The target is a protein annotated as plasmid related protein, or possibly one domain of it.

Its sequence: MPTLHYFHELSSDQRDEARTLAPSNAPEAQCYVVGSAGQIIRAVELKPLFPTGELAAGEVVRAQLASVGRSEIEFALRHATGDWSEMTPDEQARNLIAIEQGGAVLSRFSLRADHSVYVLTNAQRSSTTILAGVAQPADFE

The starting binder, a 115-residue nanobody: QLQLVESGGGLVQAGGSMRLSCAASRNLDTYLVGWHRQAPGKQRELVAKILVNITDYADSVKGRFTISRDNTKNTVYLQMNSLKVEDTAVYYCAALDLQTRNLYWGQGTQVTVSS

Folding the sequences together gives this model.
């Protein structure tokens, strides 16, 4: 059975193949159907679950992403399409309520062992902001 | 810049309840907001933190304290139930701007729990 994957879930060889399938812009902005033998069958553009407005990222999070070769586009897509796999069930439920009732939507992702990335779409759905998290003990130091 | 004003502290009997407020001069959606406390002779410690709808608590207050927000008032609350004498401290609100990493502190509000 074919499976649907985000770009960051692909192996190195699969990512190279995905880049040839993405129109010249941003392979992280698409998902990929992967066959049982590990081949990429096609790229798929998922529709957002809610309007996301203008994407913004500050200098701190841009530097963190650059340090590990990751893209803000990856996190914007995962947020917009409801990849909440790194959030608790309660946090996921609060996001579903926010989508239904027009509240702010916040996703949390691991960047590496001691760094998180947050993505926030405001209640007005006019902007989506990517934010740097830091190691938990040092949050207020 | 961001201004934070704590209120709601005072004297309360052990077992009682109290709600602290941290009023901000602007919207807090991109700020990590924390309630901290410092008892006499002790280091300041994080008690609870909130980013939008994501919360976390120190083990010593789990199940007794609740952090929450009212976005329409730019205010973060700390509801403290089942208060103990060891909760006596000055409570501080802090906000970390996750875009700039600038950190802002309020002036603090005294909470005294009598036995």
């Amino acid at each position: 059975m074919p499976t649907l994957h985000y770009f960051h879930e692909l192996s190195s060889d699969q990512r190279d193949e995905a880049r040839t399938l993405a129109p010249s812009n941003a392979p992280e902005a698409q998902c990929y159907v992967v066959g049982s033998a590990g081949q990429i069958i096609r790229a798929v553009e998922l529709k957002p679950l809610f309007p996301t407005g203008e994407l913004a990222a500050g200098e701190v999070v841009r530097a963190q992403l650059a340090s590990v070769g990751r893209s803000e586009i990856e996190f914007a897509l995962r947020h917009a399409t409801g990849d909440w796999s790194e959030m608790t069930p309660d946090e996921q439920a609060r996001n579903l309520i926010a989508i239904e009732q027009g509240g702010a939507v916040l996703s949390r992702f691991s960047l590496r062992a001691d760094h998180s990335v947050y993505v926030l779409t405001n209640a007005q759905r006019s902007s989506t902001t990517i934010l740097a998290g830091v190691a938990q003990p040092a949050d207020f130091e | 810049q961001l201004q934070l004003v704590e209120s709601g502290g005072g004297l309360v009997q052990a077992g009682g309840s109290m709600r602290l407020s941290c009023a901000a001069s602007r919207n807090l959606d991109t700020y990590l907001v924390g309630w901290h406390r410092q008892a006499p002779g002790k280091q300041r410690e994080l008690v609870a933190k909130i980013l939008v709808n994501i919360t976390d608590y120190a083990d010593s207050v789990k199940g007794r304290f609740t952090i929450s927000r009212d976005n329409t008032k730019n205010t973060v609350y700390l509801q403290m139930n089942s208060l103990k004498v060891e909760d006596t401290a000055v409570y501080y609100c802090a906000a970390l701007d996750l875009q700039t990493r600038n950190l802002y502190w309020g002036q603090g509000t005294q909470v005294t729990v009598s036995s």

Numbering runs sequentially along each chain, not by an antibody scheme. The site on the target spans strand residues L106, Y118, L120 and L131, helix residues E91 and R94, and a terminal loop carrying D139 and F140. The binder's second antigen-binding loop, CDR2, meets the strands and helix, while CDR1, CDR3 and part of the framework gather around the target's F140.

Every structure and outcome here is computed, and none is measured. Each step compares a variant with the incumbent, the best design so far.

## Step 1: position 99

Is this binder improved by Q99A? It appears not; predicted binding worsens. Q99 in CDR3 rests against the target's T129 and L131, which alanine may be too short to reach. The variant cannot be placed reliably on the target, so that is an inference. The starting design remains the incumbent.

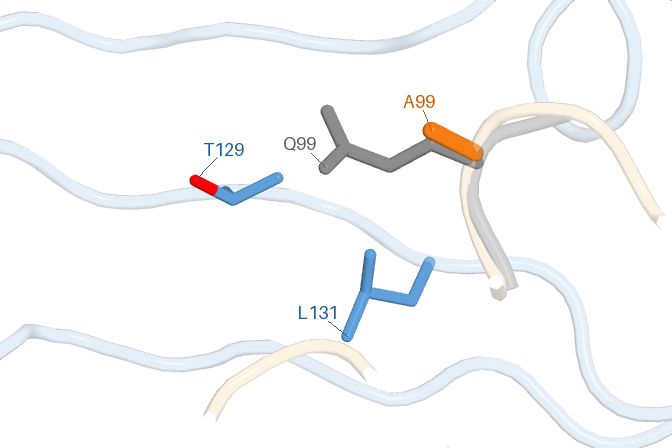
Q99A overlaid on the earlier pose, with the old side chain gray, the new one orange and target T129 and L131 blue. Dashes in these pictures mark polar contacts in a single prediction; the text counts only contacts that most of the models share.

## Step 2: position 98

Does L98W help or hurt? It is predicted to hurt. L98 in CDR3 makes a leucine-to-leucine contact with the target's L131. Tryptophan is also hydrophobic, but its broad, rigid ring may not fit there, though the variant's pose is too uncertain to tell. L98 stays.

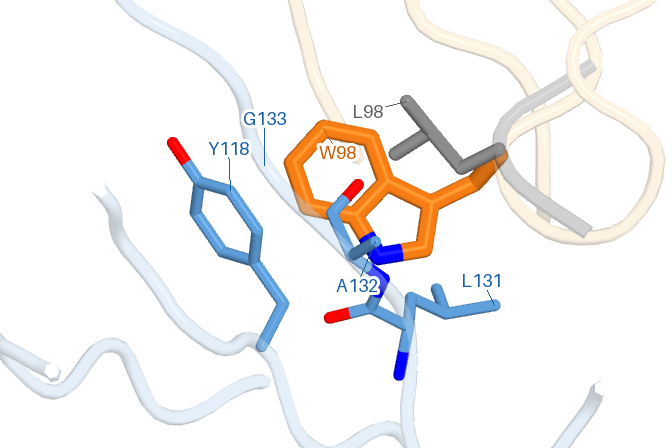
L98W overlaid on the earlier pose, beside target Y118, L131, A132 and G133.

## Step 3: position 54

Does I54R improve binding to the target? No, it makes predicted binding much worse. I54 in CDR2 lies against the target's E91 and L106. Arginine could in principle pair with the glutamate, but no dependable pose emerges. Putting a charge beside the nonpolar L106 may cost too much, and the change is dropped.

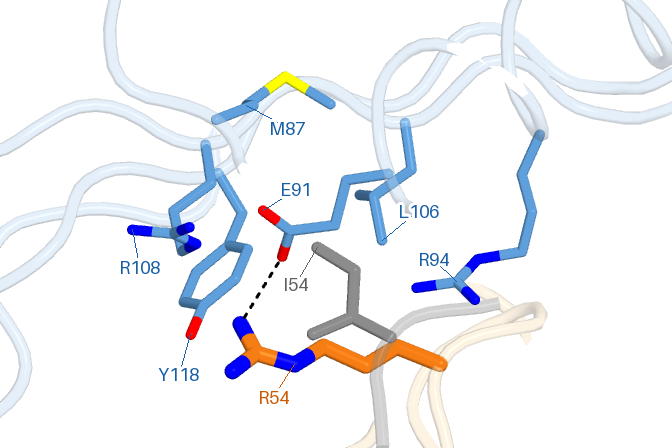
I54R among target M87, E91, R94, L106, R108 and Y118.

## Step 4: positions 32 and 51

Does the L32Y+L51N variant show enhanced affinity over the incumbent? No, its predicted affinity is greatly diminished. L32 in CDR1 contacts the target's D139 and F140, while L51 in CDR2 covers the target's L106 and Y118. One change adds bulk and the other polarity, but the new contacts are unresolved and this step cannot separate their effects. Neither is kept.

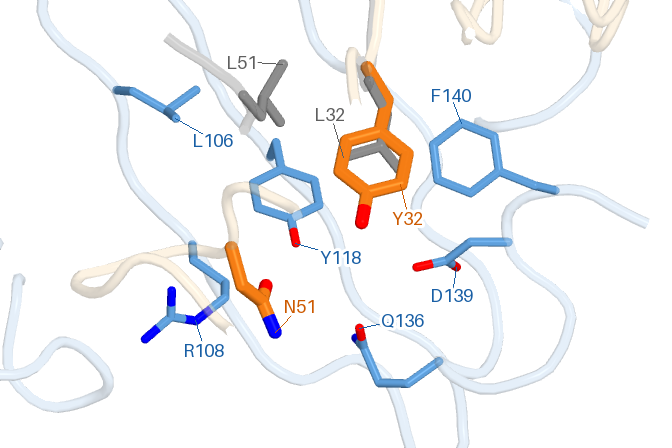
L32Y+L51N overlaid on the earlier pose, near target L106, Y118, D139 and F140.

## Step 5: position 51

If the binder carried L51N alone, would its binding get stronger? No, it is predicted to weaken sharply. The binder no longer has a trustworthy placement, plausibly because a small polar amide is a poor partner for the target's L106 and the ring of Y118. This change is enough to account for the loss in step 4, leaving the effect of L32Y unknown. L51 stays.

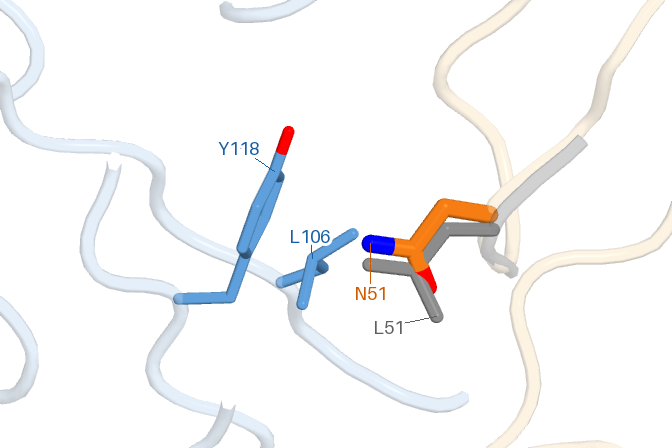
L51N beside target L106 and Y118.

## Step 6: position 29

What does D29F do to target engagement? Weaker engagement is predicted. D29 in CDR1 only grazes the target's L120. Phenylalanine might seem a better neighbor for leucine, but the variant's pose is uncertain and the contacts do not explain the loss. D29 is retained.

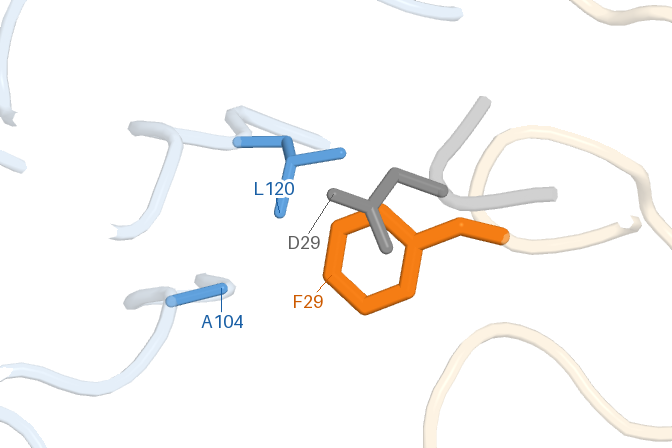
D29F near target A104 and L120.

## Step 7: positions 33 and 98

Is this binder improved by V33M+L98A? It appears not; predicted binding worsens greatly. V33 in CDR1 just brushes the target's F140, and L98 leans on the target's L131. Alanine may give up that hydrophobic contact, while methionine may crowd its surroundings. With both changed together and no reliable pose, neither can be singled out. Both are discarded.

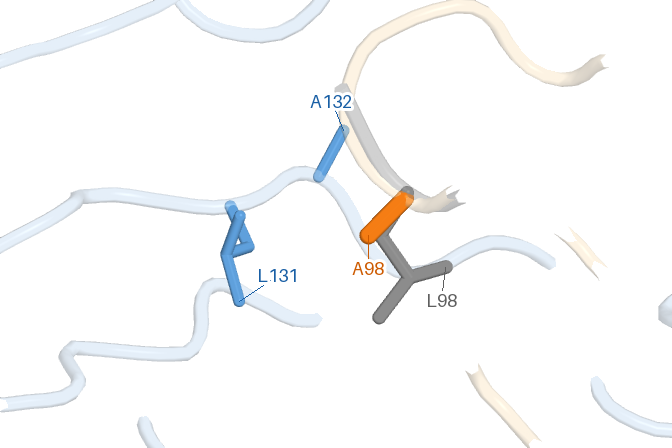
L98A overlaid on the earlier pose, beside target L131 and A132.

## Step 8: position 34

Does G34N help or hurt? It hurts, according to the prediction. G34 in CDR1 sits just within reach of the target's F140. Having no side chain, glycine may leave room for the ring that asparagine would take away, although the variant's placement is too doubtful to show this. G34 stays.

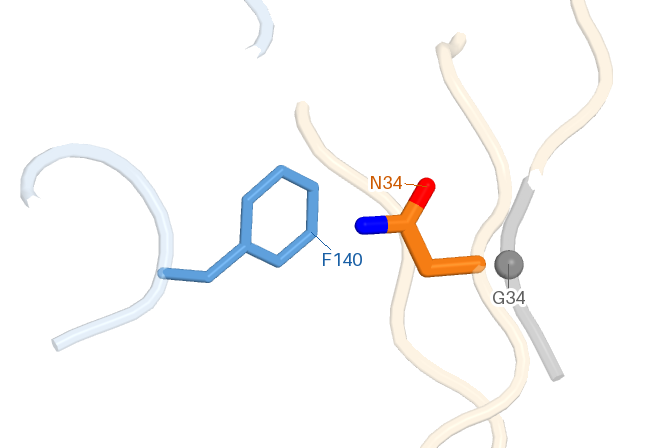
G34N next to target F140.

## Step 9: position 99

Does Q99H improve binding to the target? No, computed binding is much worse, and glutamine stays. Histidine's contacts cannot be assigned with confidence. Since alanine also loses here, glutamine's combination of length and flexibility may suit the surface at the target's T129 and L131 better than either a methyl group or a ring.

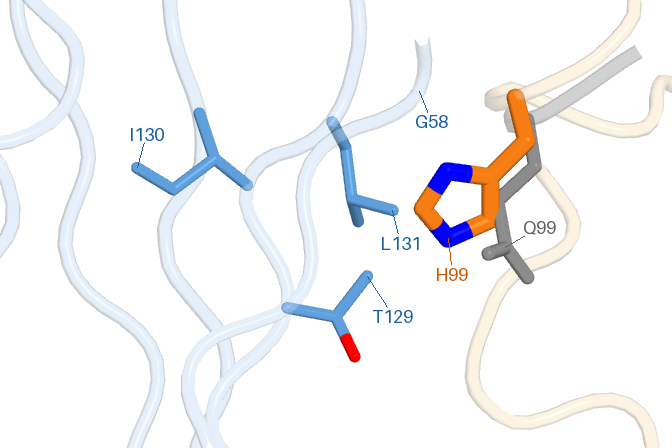
Q99H with target G58, T129, I130 and L131.

## Step 10: position 32

Does the L32E variant show enhanced affinity over the incumbent? No, its predicted affinity is comparable. Glutamate keeps leucine's contact with the target's F140 but not with D139, and the binder's K49 loses its salt bridge to D139. In exchange, the binder's R101 pairs with that aspartate, while I54 reaches the target's Y118 and L103 its E141. The gains and losses seem to cancel, and the starting design remains the incumbent.

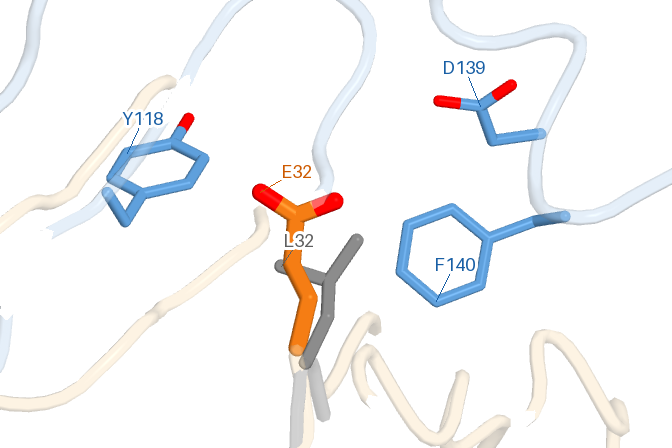
L32E with target Y118, D139 and F140.

## Step 11: position 96

If the binder carried L96R, would its binding get stronger? Yes, it is predicted to strengthen. L96 in CDR3 lies against the target's F140, whereas arginine hydrogen-bonds to the backbone of the target's A138, D139 and E141. A long, positive hydrogen-bond donor probably suits this acidic tail and its carbonyl oxygens. Elsewhere, the binder's K49 gains contact with F140, and its R101 loses a hydrogen bond to the target's A132 backbone. The L96R variant becomes the incumbent.

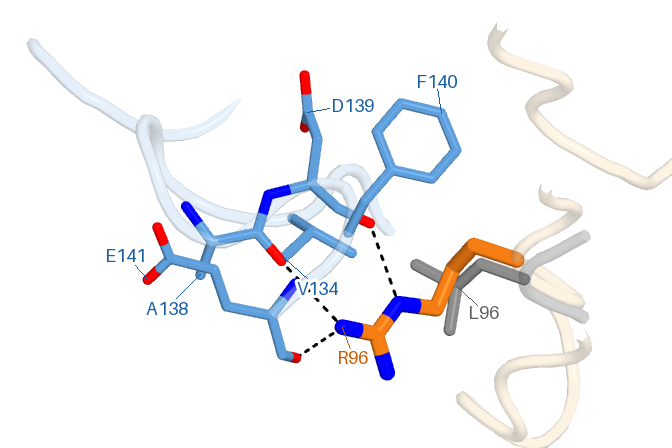
L96R beside target V134, A138, D139, F140 and E141.

## Step 12: positions 32 and 51

What is the consequence of L32W+L51D for target engagement? Much weaker engagement is expected. The two leucines contact the target's D139 and F140, and its L106 and Y118, respectively, and their replacements yield no credible pose. A charge against the hydrophobic strand surface is a likely cause, in keeping with L51N, but tryptophan's bulk may contribute. The incumbent stands.

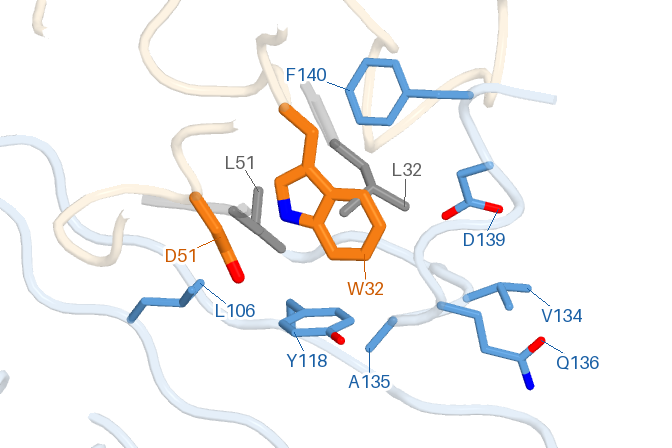
L32W+L51D near target L106, Y118, D139 and F140.

## Step 13: positions 96 and 99

Is this binder improved by R96L+Q99N? It appears not; modelled binding worsens greatly. The restored leucine touches the target's D139 and F140 but cannot make arginine's hydrogen bonds. Asparagine, one carbon shorter than glutamine, trades firm contact with the target's L131 for glancing ones with G58, E59, V60 and L131. Undoing step 11 probably explains part of the loss, and Q99N may add to it. R96 and Q99 stay.

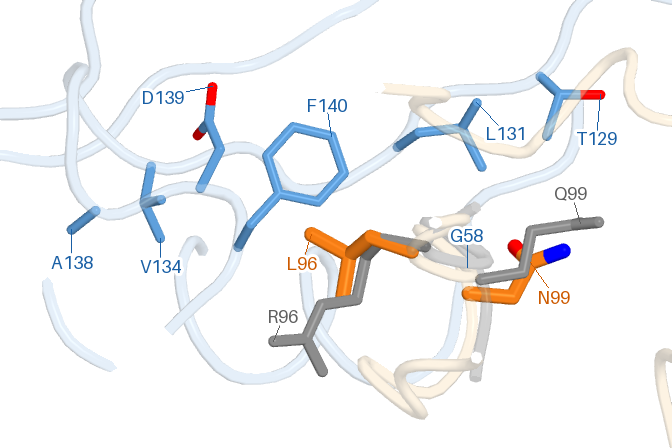
R96L+Q99N near target G58, L131, A138, D139 and F140.

## Step 14: position 101

Does R101L help or hurt? It is predicted to help. In the incumbent, R101 in CDR3 rests only on the target's V60. Leucine keeps that contact and adds the target's A132 and V134, while the binder's L98 gains contact with the target's Y118. Valine and alanine form a nonpolar patch that probably suits a compact hydrocarbon better than a charged group. R101L joins L96R in the incumbent.

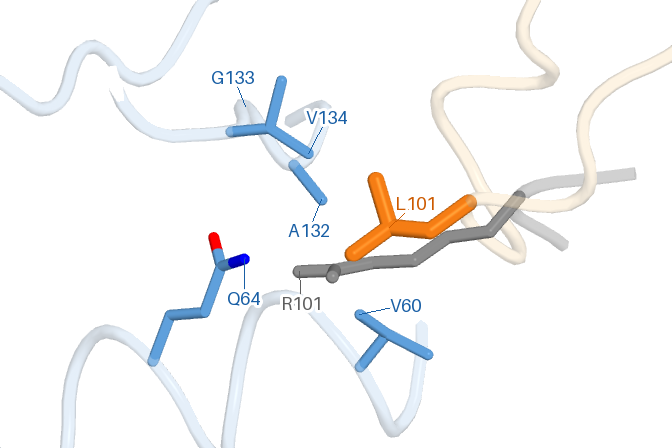
R101L among target V60, Q64, A132, G133 and V134.

## Step 15: position 33

Does V33I improve binding to the target? No, it is roughly neutral in the prediction. Valine and isoleucine both merely skim the target's F140, so the extra carbon appears to add nothing useful. The incumbent keeps V33.

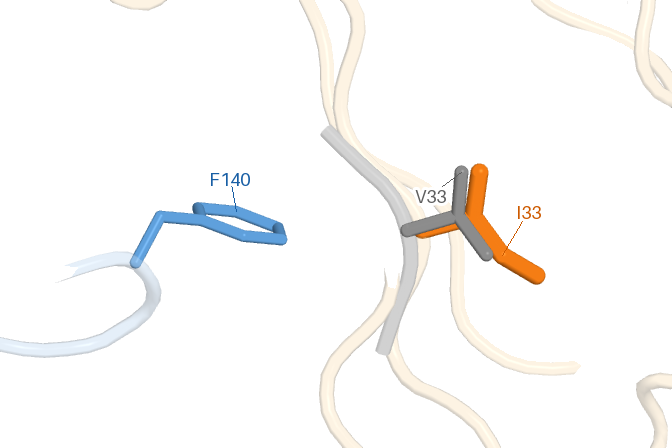
V33I near target F140.

## Step 16: positions 53 and 54

Does the N53F+I54M variant show enhanced affinity over the incumbent? Yes, its predicted affinity is enhanced. N53 in CDR2 touches the target's R94 and hydrogen-bonds to it through the binder's backbone. Phenylalanine loses that bond but lies across the target's E91, R94 and L106. Methionine keeps isoleucine's contacts with the target's M87, E91 and L106 and extends to S107, R108 and Y118.

The wider coverage of helix and strands seems to outweigh the contacts lost by the binder's Q99 and L103, with the target's L131 and E141 respectively. Neither change is tested alone, so they share the credit, and both enter the incumbent.

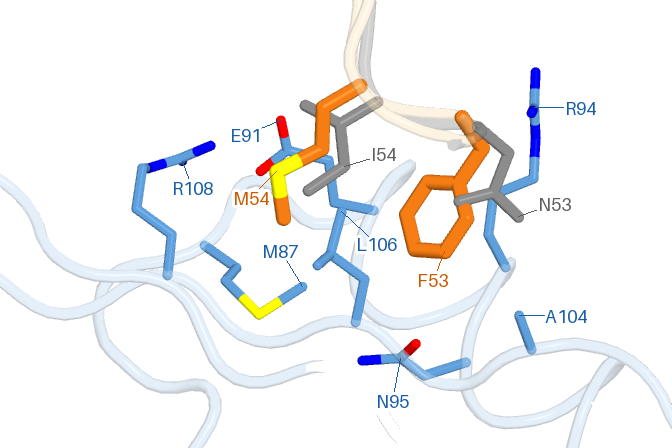
N53F+I54M with target M87, E91, R94, L106 and R108.

## Step 17: positions 51 and 53

If the binder carried L51T+F53Y, would its binding get stronger? No, it is expected to weaken greatly. Threonine leaves the target's L106 and Y118 and scarcely reaches V134. Tyrosine moves off the helix onto those residues and hydrogen-bonds to the target's backbone at A132 and V134. The binder's T30, L32 and Q99 gain contacts, but M54 loses the target's M87, E91 and L106. This suggests that CDR2 slips out of place, through either change or both. Neither is kept.

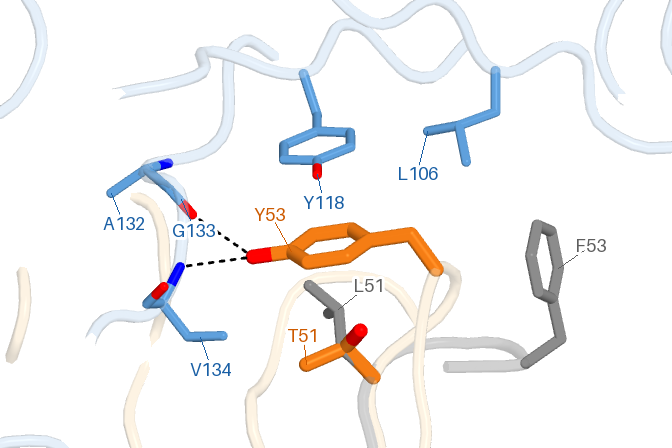
L51T+F53Y with the old binder overlaid on the new pose, near target L106, Y118, A132 and V134.

## Step 18: position 51

How does L51Q affect target engagement? Weaker engagement is predicted. Glutamine still lies against the target's L106 and Y118, but the binder's V52 loses the target's L120, and M54 loses Y118. Its extra methylene may let it stand in for leucine better than asparagine does, while its polar tip still unsettles the neighboring packing. L51 stays.

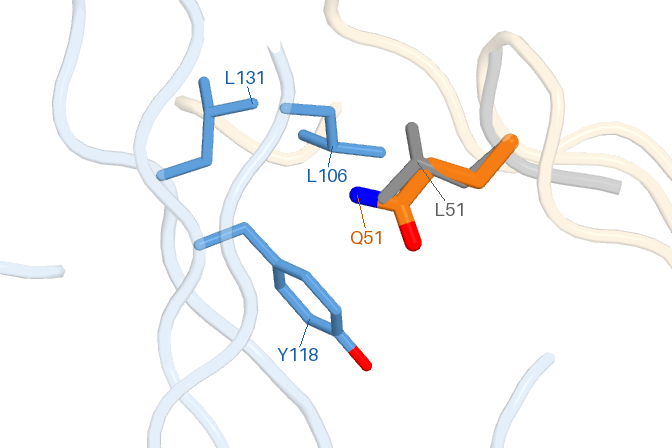
L51Q with target L106, Y118 and L131.

## What does this target want from a binder?

The best design carries N53F+I54M+L96R+R101L and is predicted to bind far better than the start.

Its sequence: QLQLVESGGGLVQAGGSMRLSCAASRNLDTYLVGWHRQAPGKQRELVAKILVFMTDYADSVKGRFTISRDNTKNTVYLQMNSLKVEDTAVYYCAARDLQTLNLYWGQGTQVTVSS

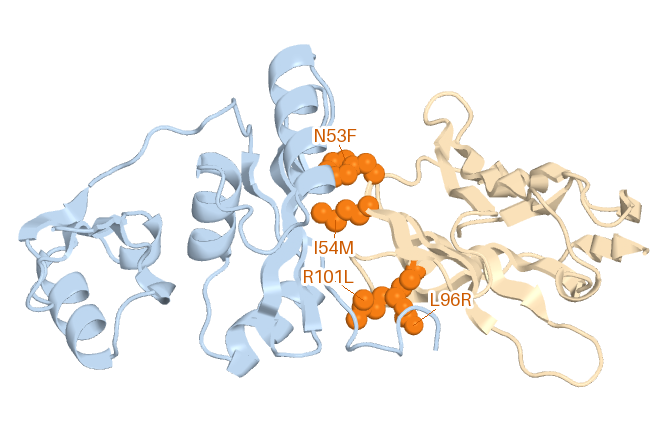
The final complex, with the target pale blue, the binder pale orange and the side chains of N53F+I54M+L96R+R101L as orange spheres.

The predictions favor a hydrophobic CDR2 over the target's L106, Y118 and L120. Leucine is preferred at binder position 51, where every variant with a polar or charged replacement fares worse. V52 sits alongside it, and the aromatic F53 and flexible M54 together span helix and strands. Arginine at 54 is strongly disfavored.

In CDR3, they favor arginine at 96, which in the final model touches the target's V134 and hydrogen-bonds to its D139 backbone. Leucine suits both position 98, against the target's L131, and position 101, against its V60, A132 and V134. The target's F140 is surrounded by the binder's L32, H36, L46, K49, A94 and L103, with K49 also forming a salt bridge to D139.

L32E and V33I are tolerated without gain. The predictions argue against D29F, G34N and L98W, and favor keeping Q99, although its contacts in the final model do not explain why.